Minibinder designs against a bacterial acyl carrier protein

Target, acyl carrier protein: MSVQHEIRQFIIDNFLMGQDSDDLKDDSSFLEEGVIDSTGVLELVGFLEENYNIKVEDEELIPENLDSIKNICAYIKLKRSN

Starting binder, 93 residues: SEEEVEKREFSPKEEQILRGMYAYLERQLEEIIEKYNNGEIEEARKEIEKALRMARGLERELRQAEQEELRELLRSLRRLVRRMEELEEKINQ

The predicted pose of the binder on its target:
Amino acid sequence: MSVQHEIRQFIIDNFLMGQDSDDLKDDSSFLEEGVIDSTGVLELVGFLEENYNIKVEDEELIPENLDSIKNICAYIKLKRSN
Amino acid sequence: SEEEVEKREFSPKEEQILRGMYAYLERQLEEIIEKYNNGEIEEARKEIEKALRMARGLERELRQAEQEELRELLRSLRRLVRRMEELEEKINQ
């Protein structure tokens, strides 16, 4: 299962229960859509660290890395290359 | 309406995330202003609408904050929203 699919499934399972997830595109902004708040970002980070064996540094908790499925996938690819 | 908002303390990590979201929106506005000034009007229009939705989402979260530092951030964000609304008005004229 691809990283993209795994991230999408996590978002659906944890933040979209009871809502139709078909409207969530890979480049949809979580902040714009109101899908994830600051506590949700911490839950997302915990998932990423555990599932992909990476360490998310405090200065990396920024929308450029985390505000969409597309951004998260790029971030994980970068972290795994190191 | 703020008086009816349930308040809570945000953790240091949550505060860092909220400050990062604010800084991101500041950067977005500057980029949109540049596009508008360069004549990219339709792109600027789409982007300012998106930025305003993001900023209002952040505002809703910050309205829950008890900490004075985050109340100050909320005031800064409201000024940023006003700047965004002014640009949106210009773009849509």

The site on the target combines hydrophobic residues (L31, V41, L42, L61, I62, P63), the hydroxyls of S38 and T39, and acidic residues such as E32, D37, D58 and E64. The binder faces it with helices 1 and 2 and the loop before helix 1. All structures are models, and every effect comes from comparing computed interfaces, with nothing measured. Each design is made from the best one so far, called the parent.

Design 1. Predicted binding deteriorates sharply after E61R. In the parent, E61 on binder helix 2 lies against target D37 and S38 and hydrogen-bonds to the side chain and backbone of S38. Arginine removes the like-charge pairing with D37, but the variant has no reliable docking position. The glutamate's hydrogen bonds probably matter more than the repulsion.

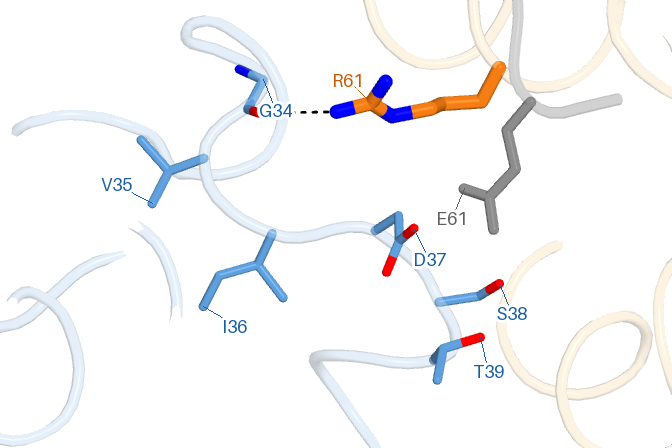
E61R near target D37, S38 and T39, with the old side chain gray, the new one orange and target residues blue. In every panel, a dashed line is a polar contact in that particular model; the text follows the consensus of the predictions, so the two can differ.

Design 2. The predicted binding call for G20N is a gain. G20 on binder helix 1 only grazes target P63, whereas asparagine rests against target L61 and I62 and hydrogen-bonds to the L61 backbone. Filling this space with a side chain that can hydrogen-bond seems to outweigh binder Q16 losing its contacts with target D58. This design becomes the parent.

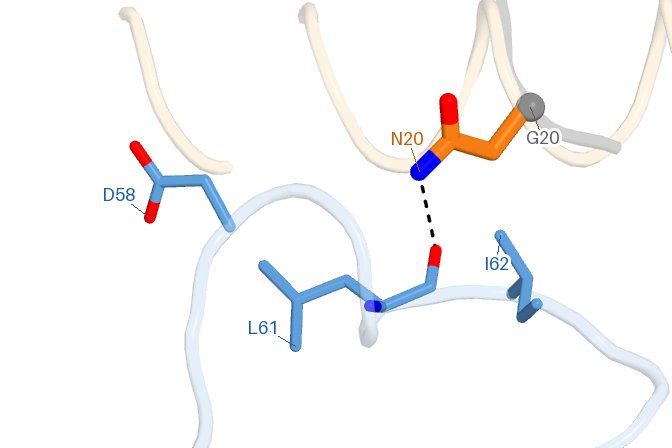
G20N with target D58, L61 and I62.

Design 3. With S11T/E61P, modelled binding comes out much weaker than for the parent. Binder loop position 11 just brushes target L42 as either residue. Proline at 61 gives up the contacts with target D37 and S38, and may also distort helix 2. It is the likelier cause, though the edits are not tested separately.

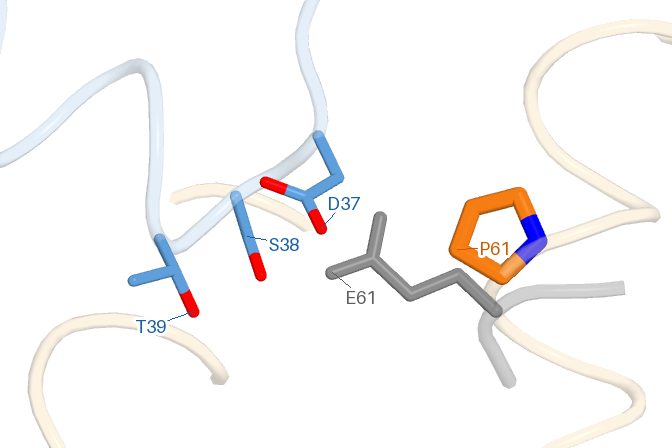
E61P with target D37, S38 and T39.

Design 4. Expected affinity after K50R is essentially unchanged. K50 on binder helix 2 already touches target E32, and arginine adds a salt bridge to it. That may be worth little because binder R53 already pairs with the same glutamate. The parent keeps K50.

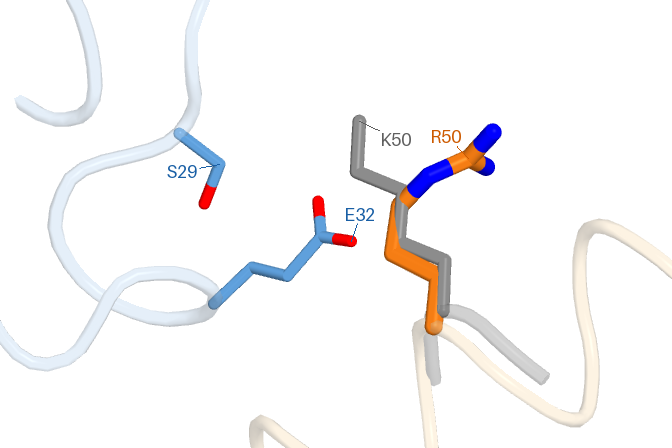
K50R with target S29 and E32.

Design 5. Predicted binding deteriorates greatly after Y24R. The ring of Y24 on binder helix 1 lies against target P63 and E64, and with arginine the complex cannot be modelled with confidence. A flat aromatic face suits proline, and a flexible cation is probably a poor substitute even with acidic residues nearby.

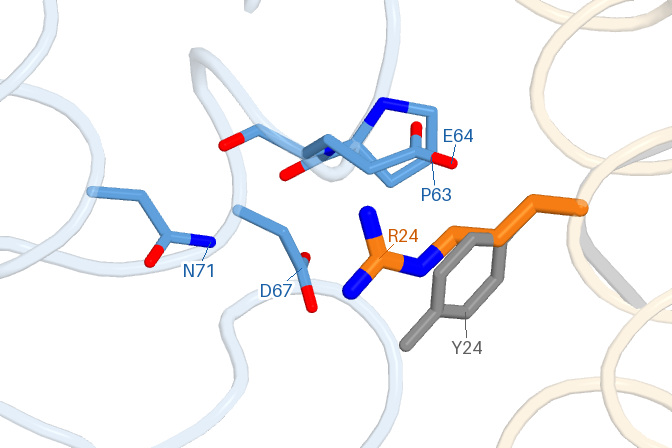
Y24R laid onto the parent's pose, with target P63, E64, D67 and N71.

Design 6. For M21Q, the predicted call is a gain. Methionine and glutamine at this helix 1 position of the binder both touch target L31, so the contacts do not explain the difference. Q21 is carried forward.

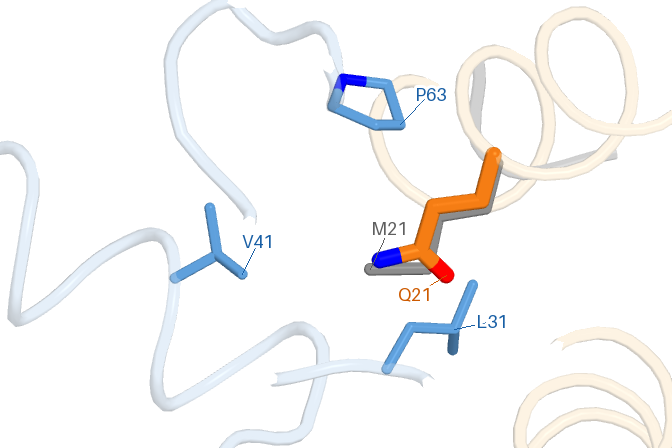
M21Q with target L31, V41 and P63.

Design 7. With N38A, computed binding is about equal to the parent's. This position on binder helix 1 makes no lasting contact with the target as either residue, which fits the neutral result. N38 stays.

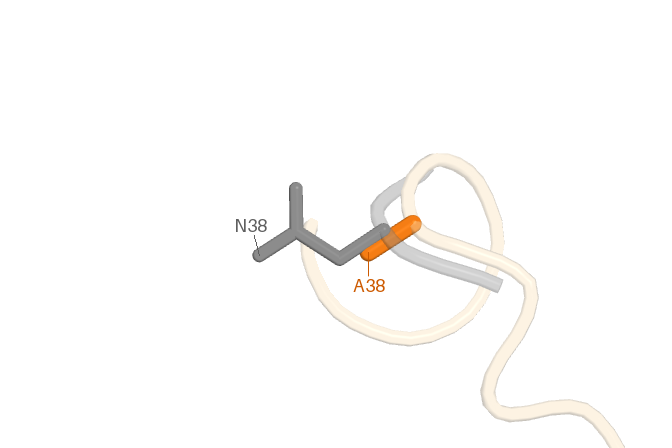
N38A, with no target residue close enough to be drawn.

Design 8. Predicted affinity after K13F is greatly reduced. K13 on binder helix 1 lies along target L42 and forms a salt bridge with target D58. Phenylalanine touches L42 and reaches target L61, but the salt bridge goes, and binder I17 loses contact with L42. The ring apparently cannot make up for the lost charge pair and disturbed packing.

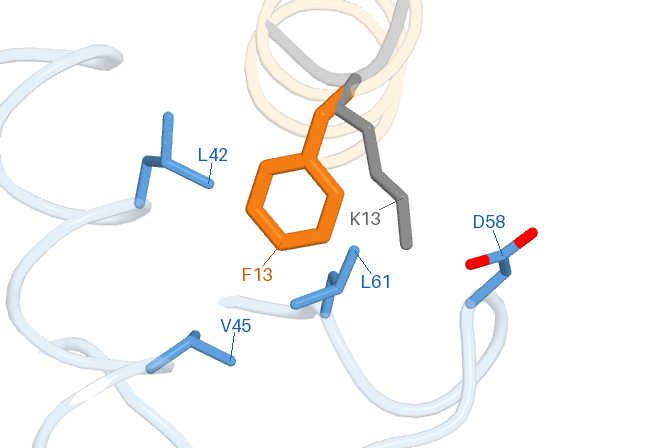
K13F with target L42, V45, D58 and L61.

Design 9. Modelled binding improves after I17V/G57N. On binder helix 1, the smaller valine keeps isoleucine's contacts with target S38, V41 and L42 but no longer reaches L61. On helix 2, G57 hardly meets target L31, while asparagine hydrogen-bonds to the backbone of target L31 and E32. These bonds are a plausible source of the gain, but neither edit is tested alone. Both pass into the new parent.

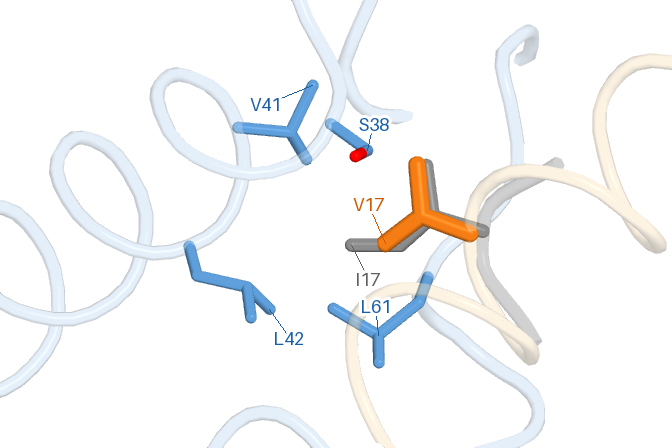
I17V with target S38, V41, L42 and L61.

Design 10. The predicted call for L18R is a loss. L18 on binder helix 1 sits against target S38. Arginine keeps that contact and adds a hydrogen bond to it, but binder V17 comes away from target L42. A long, charged side chain may fit poorly here and loosen the neighboring hydrophobic packing.

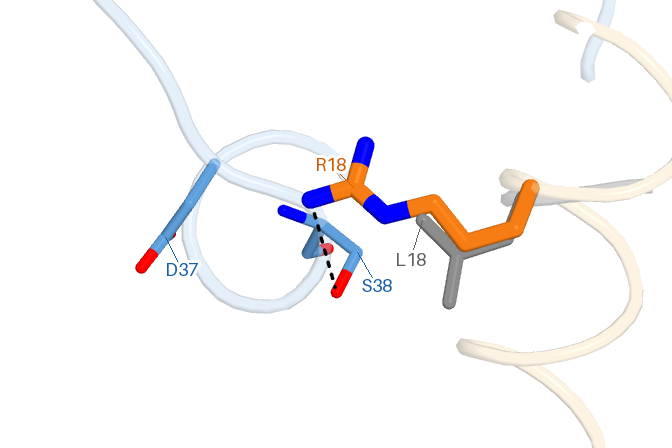
L18R with target D37 and S38.

Design 11. With E61L, predicted binding is weaker than for the parent. Leucine still touches target D37 and removes the like-charge pairing, but it cannot hydrogen-bond to target S38 as glutamate does. Binder E14 picks up hydrogen bonds to S38 and the target T39 backbone, evidently without making up the difference.

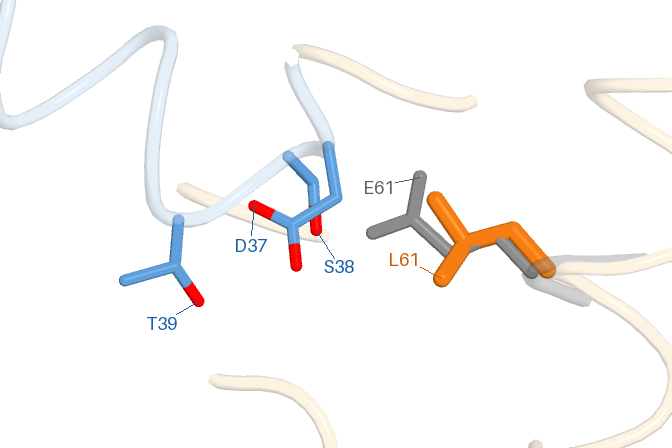
E61L with target D37, S38 and T39.

Design 12. Expected affinity after K50L/E61S is much reduced. Leucine at binder position 50 touches target E32 as lysine does, though without the complementary charge. Serine at 61 has a hydroxyl but seems too short to reach target S38, and makes no stable contact. The loss fits the other edits at 61, although K50L may contribute.

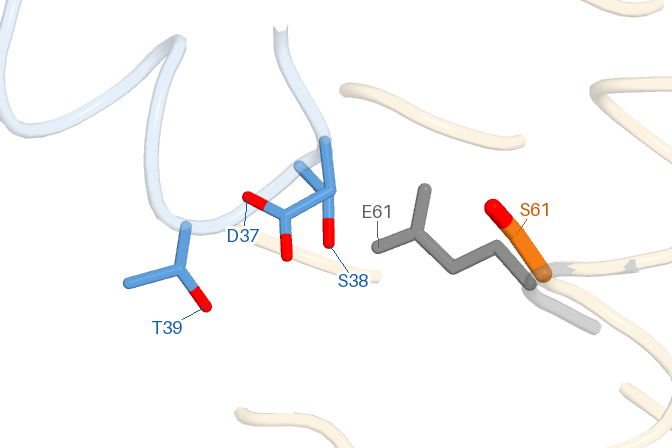
E61S with target D37, S38 and T39.

Design 13. Predicted binding remains comparable after E14D. E14 on binder helix 1 touches target S38 and T39 and hydrogen-bonds to T39. The shorter aspartate packs only against S38 but hydrogen-bonds to both, including the T39 backbone. Binder R8 also gains a salt bridge with target D37 and a hydrogen bond to S38. The added polar contacts bring no clear benefit, and E14 stays.

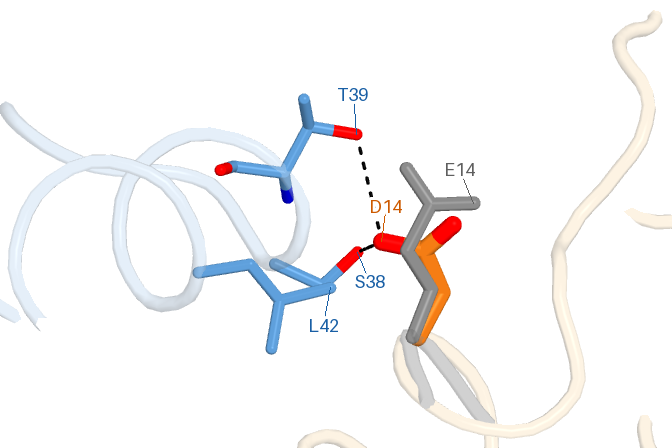
E14D with target S38, T39 and L42.

Design 14. For N20Q/R27E, both on binder helix 1, the predicted call is no change. Glutamine still touches target L61 and I62 but loses the hydrogen bond to the L61 backbone. At 27, a salt bridge with target E64 becomes a like-charge pairing, and binder V17 shifts from target L42 to L61. The contacts do not explain why this costs so little. Neither edit is kept.

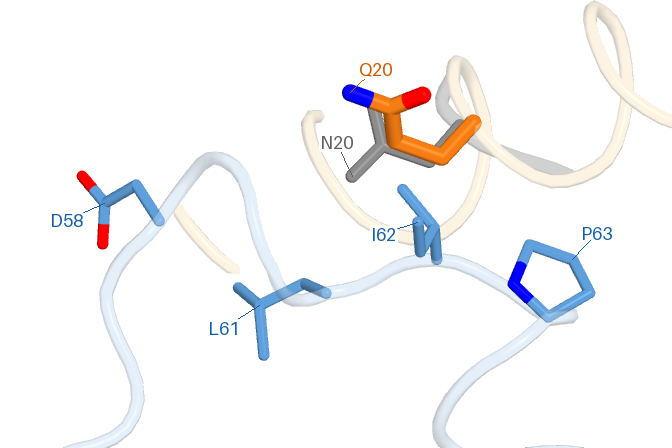
N20Q with target D58, L61, I62 and P63.

Design 15. With R53E, modelled binding comes out about level with the parent. Position 53 on binder helix 2 still touches target E32 but loses its salt bridge, while binder N57 gains a contact with target G34. As with K50R, ion pairing with E32 seems to count for little. R53 stays.

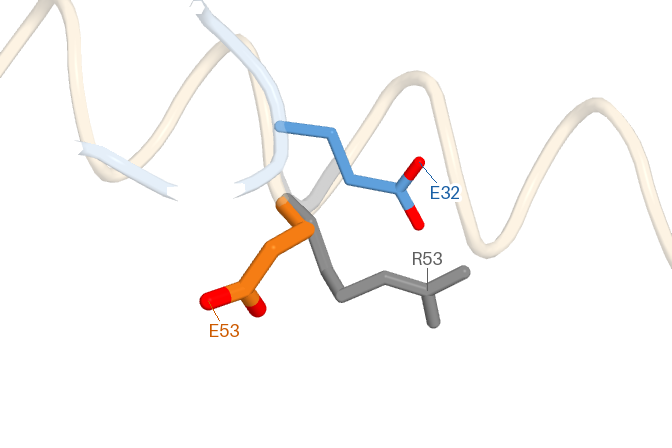
R53E with target E32.

Design 16. Predicted affinity after M54K is about the same. Both side chains on binder helix 2 lie against target L31 and E32, so lysine's aliphatic stem can probably stand in for methionine. M54 stays.

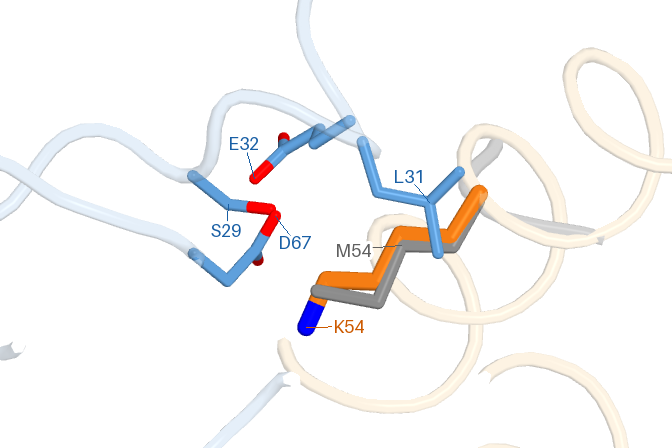
M54K with target S29, L31, E32 and D67.

The best design overall is design 9, which carries I17V/G20N/M21Q/G57N. It has a confidently modelled interface and is predicted to bind far better than the starting binder.

Final sequence: SEEEVEKREFSPKEEQVLRNQYAYLERQLEEIIEKYNNGEIEEARKEIEKALRMARNLERELRQAEQEELRELLRSLRRLVRRMEELEEKINQ

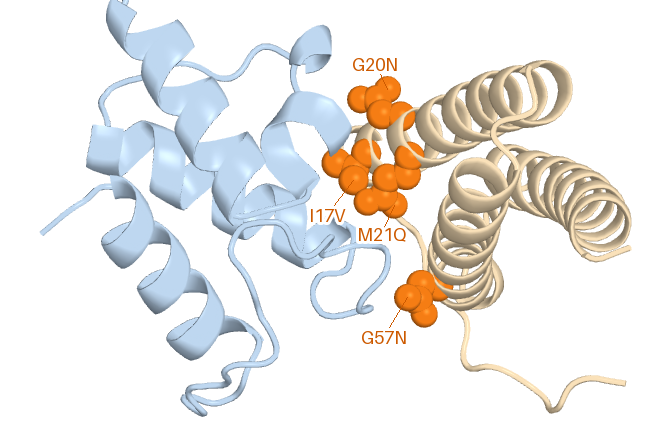
The final complex, with the target pale blue, the binder pale orange and side chains that differ from the start as orange spheres.

For this target, the predictions favor a binder with glutamate at 61 to hydrogen-bond to target S38, an aromatic ring at 24 against target P63, and lysine at 13 to span target L42 and D58. Between them, they favor compact aliphatic residues at 17 and 18, along with glutamine at 21 for reasons the contacts leave open. An amide side chain at 20 is preferred to glycine, and asparagine at 57, tested only with V17, also reaches exposed target backbone. Position 14 takes either acid, and 50, 53 and 54 around target E32 tolerate some change.

The predictions argue against replacing E61, putting arginine at 18 or 24, or trading K13 for an aromatic ring. Although the site is acidic, none of the added positive charges improves predicted binding.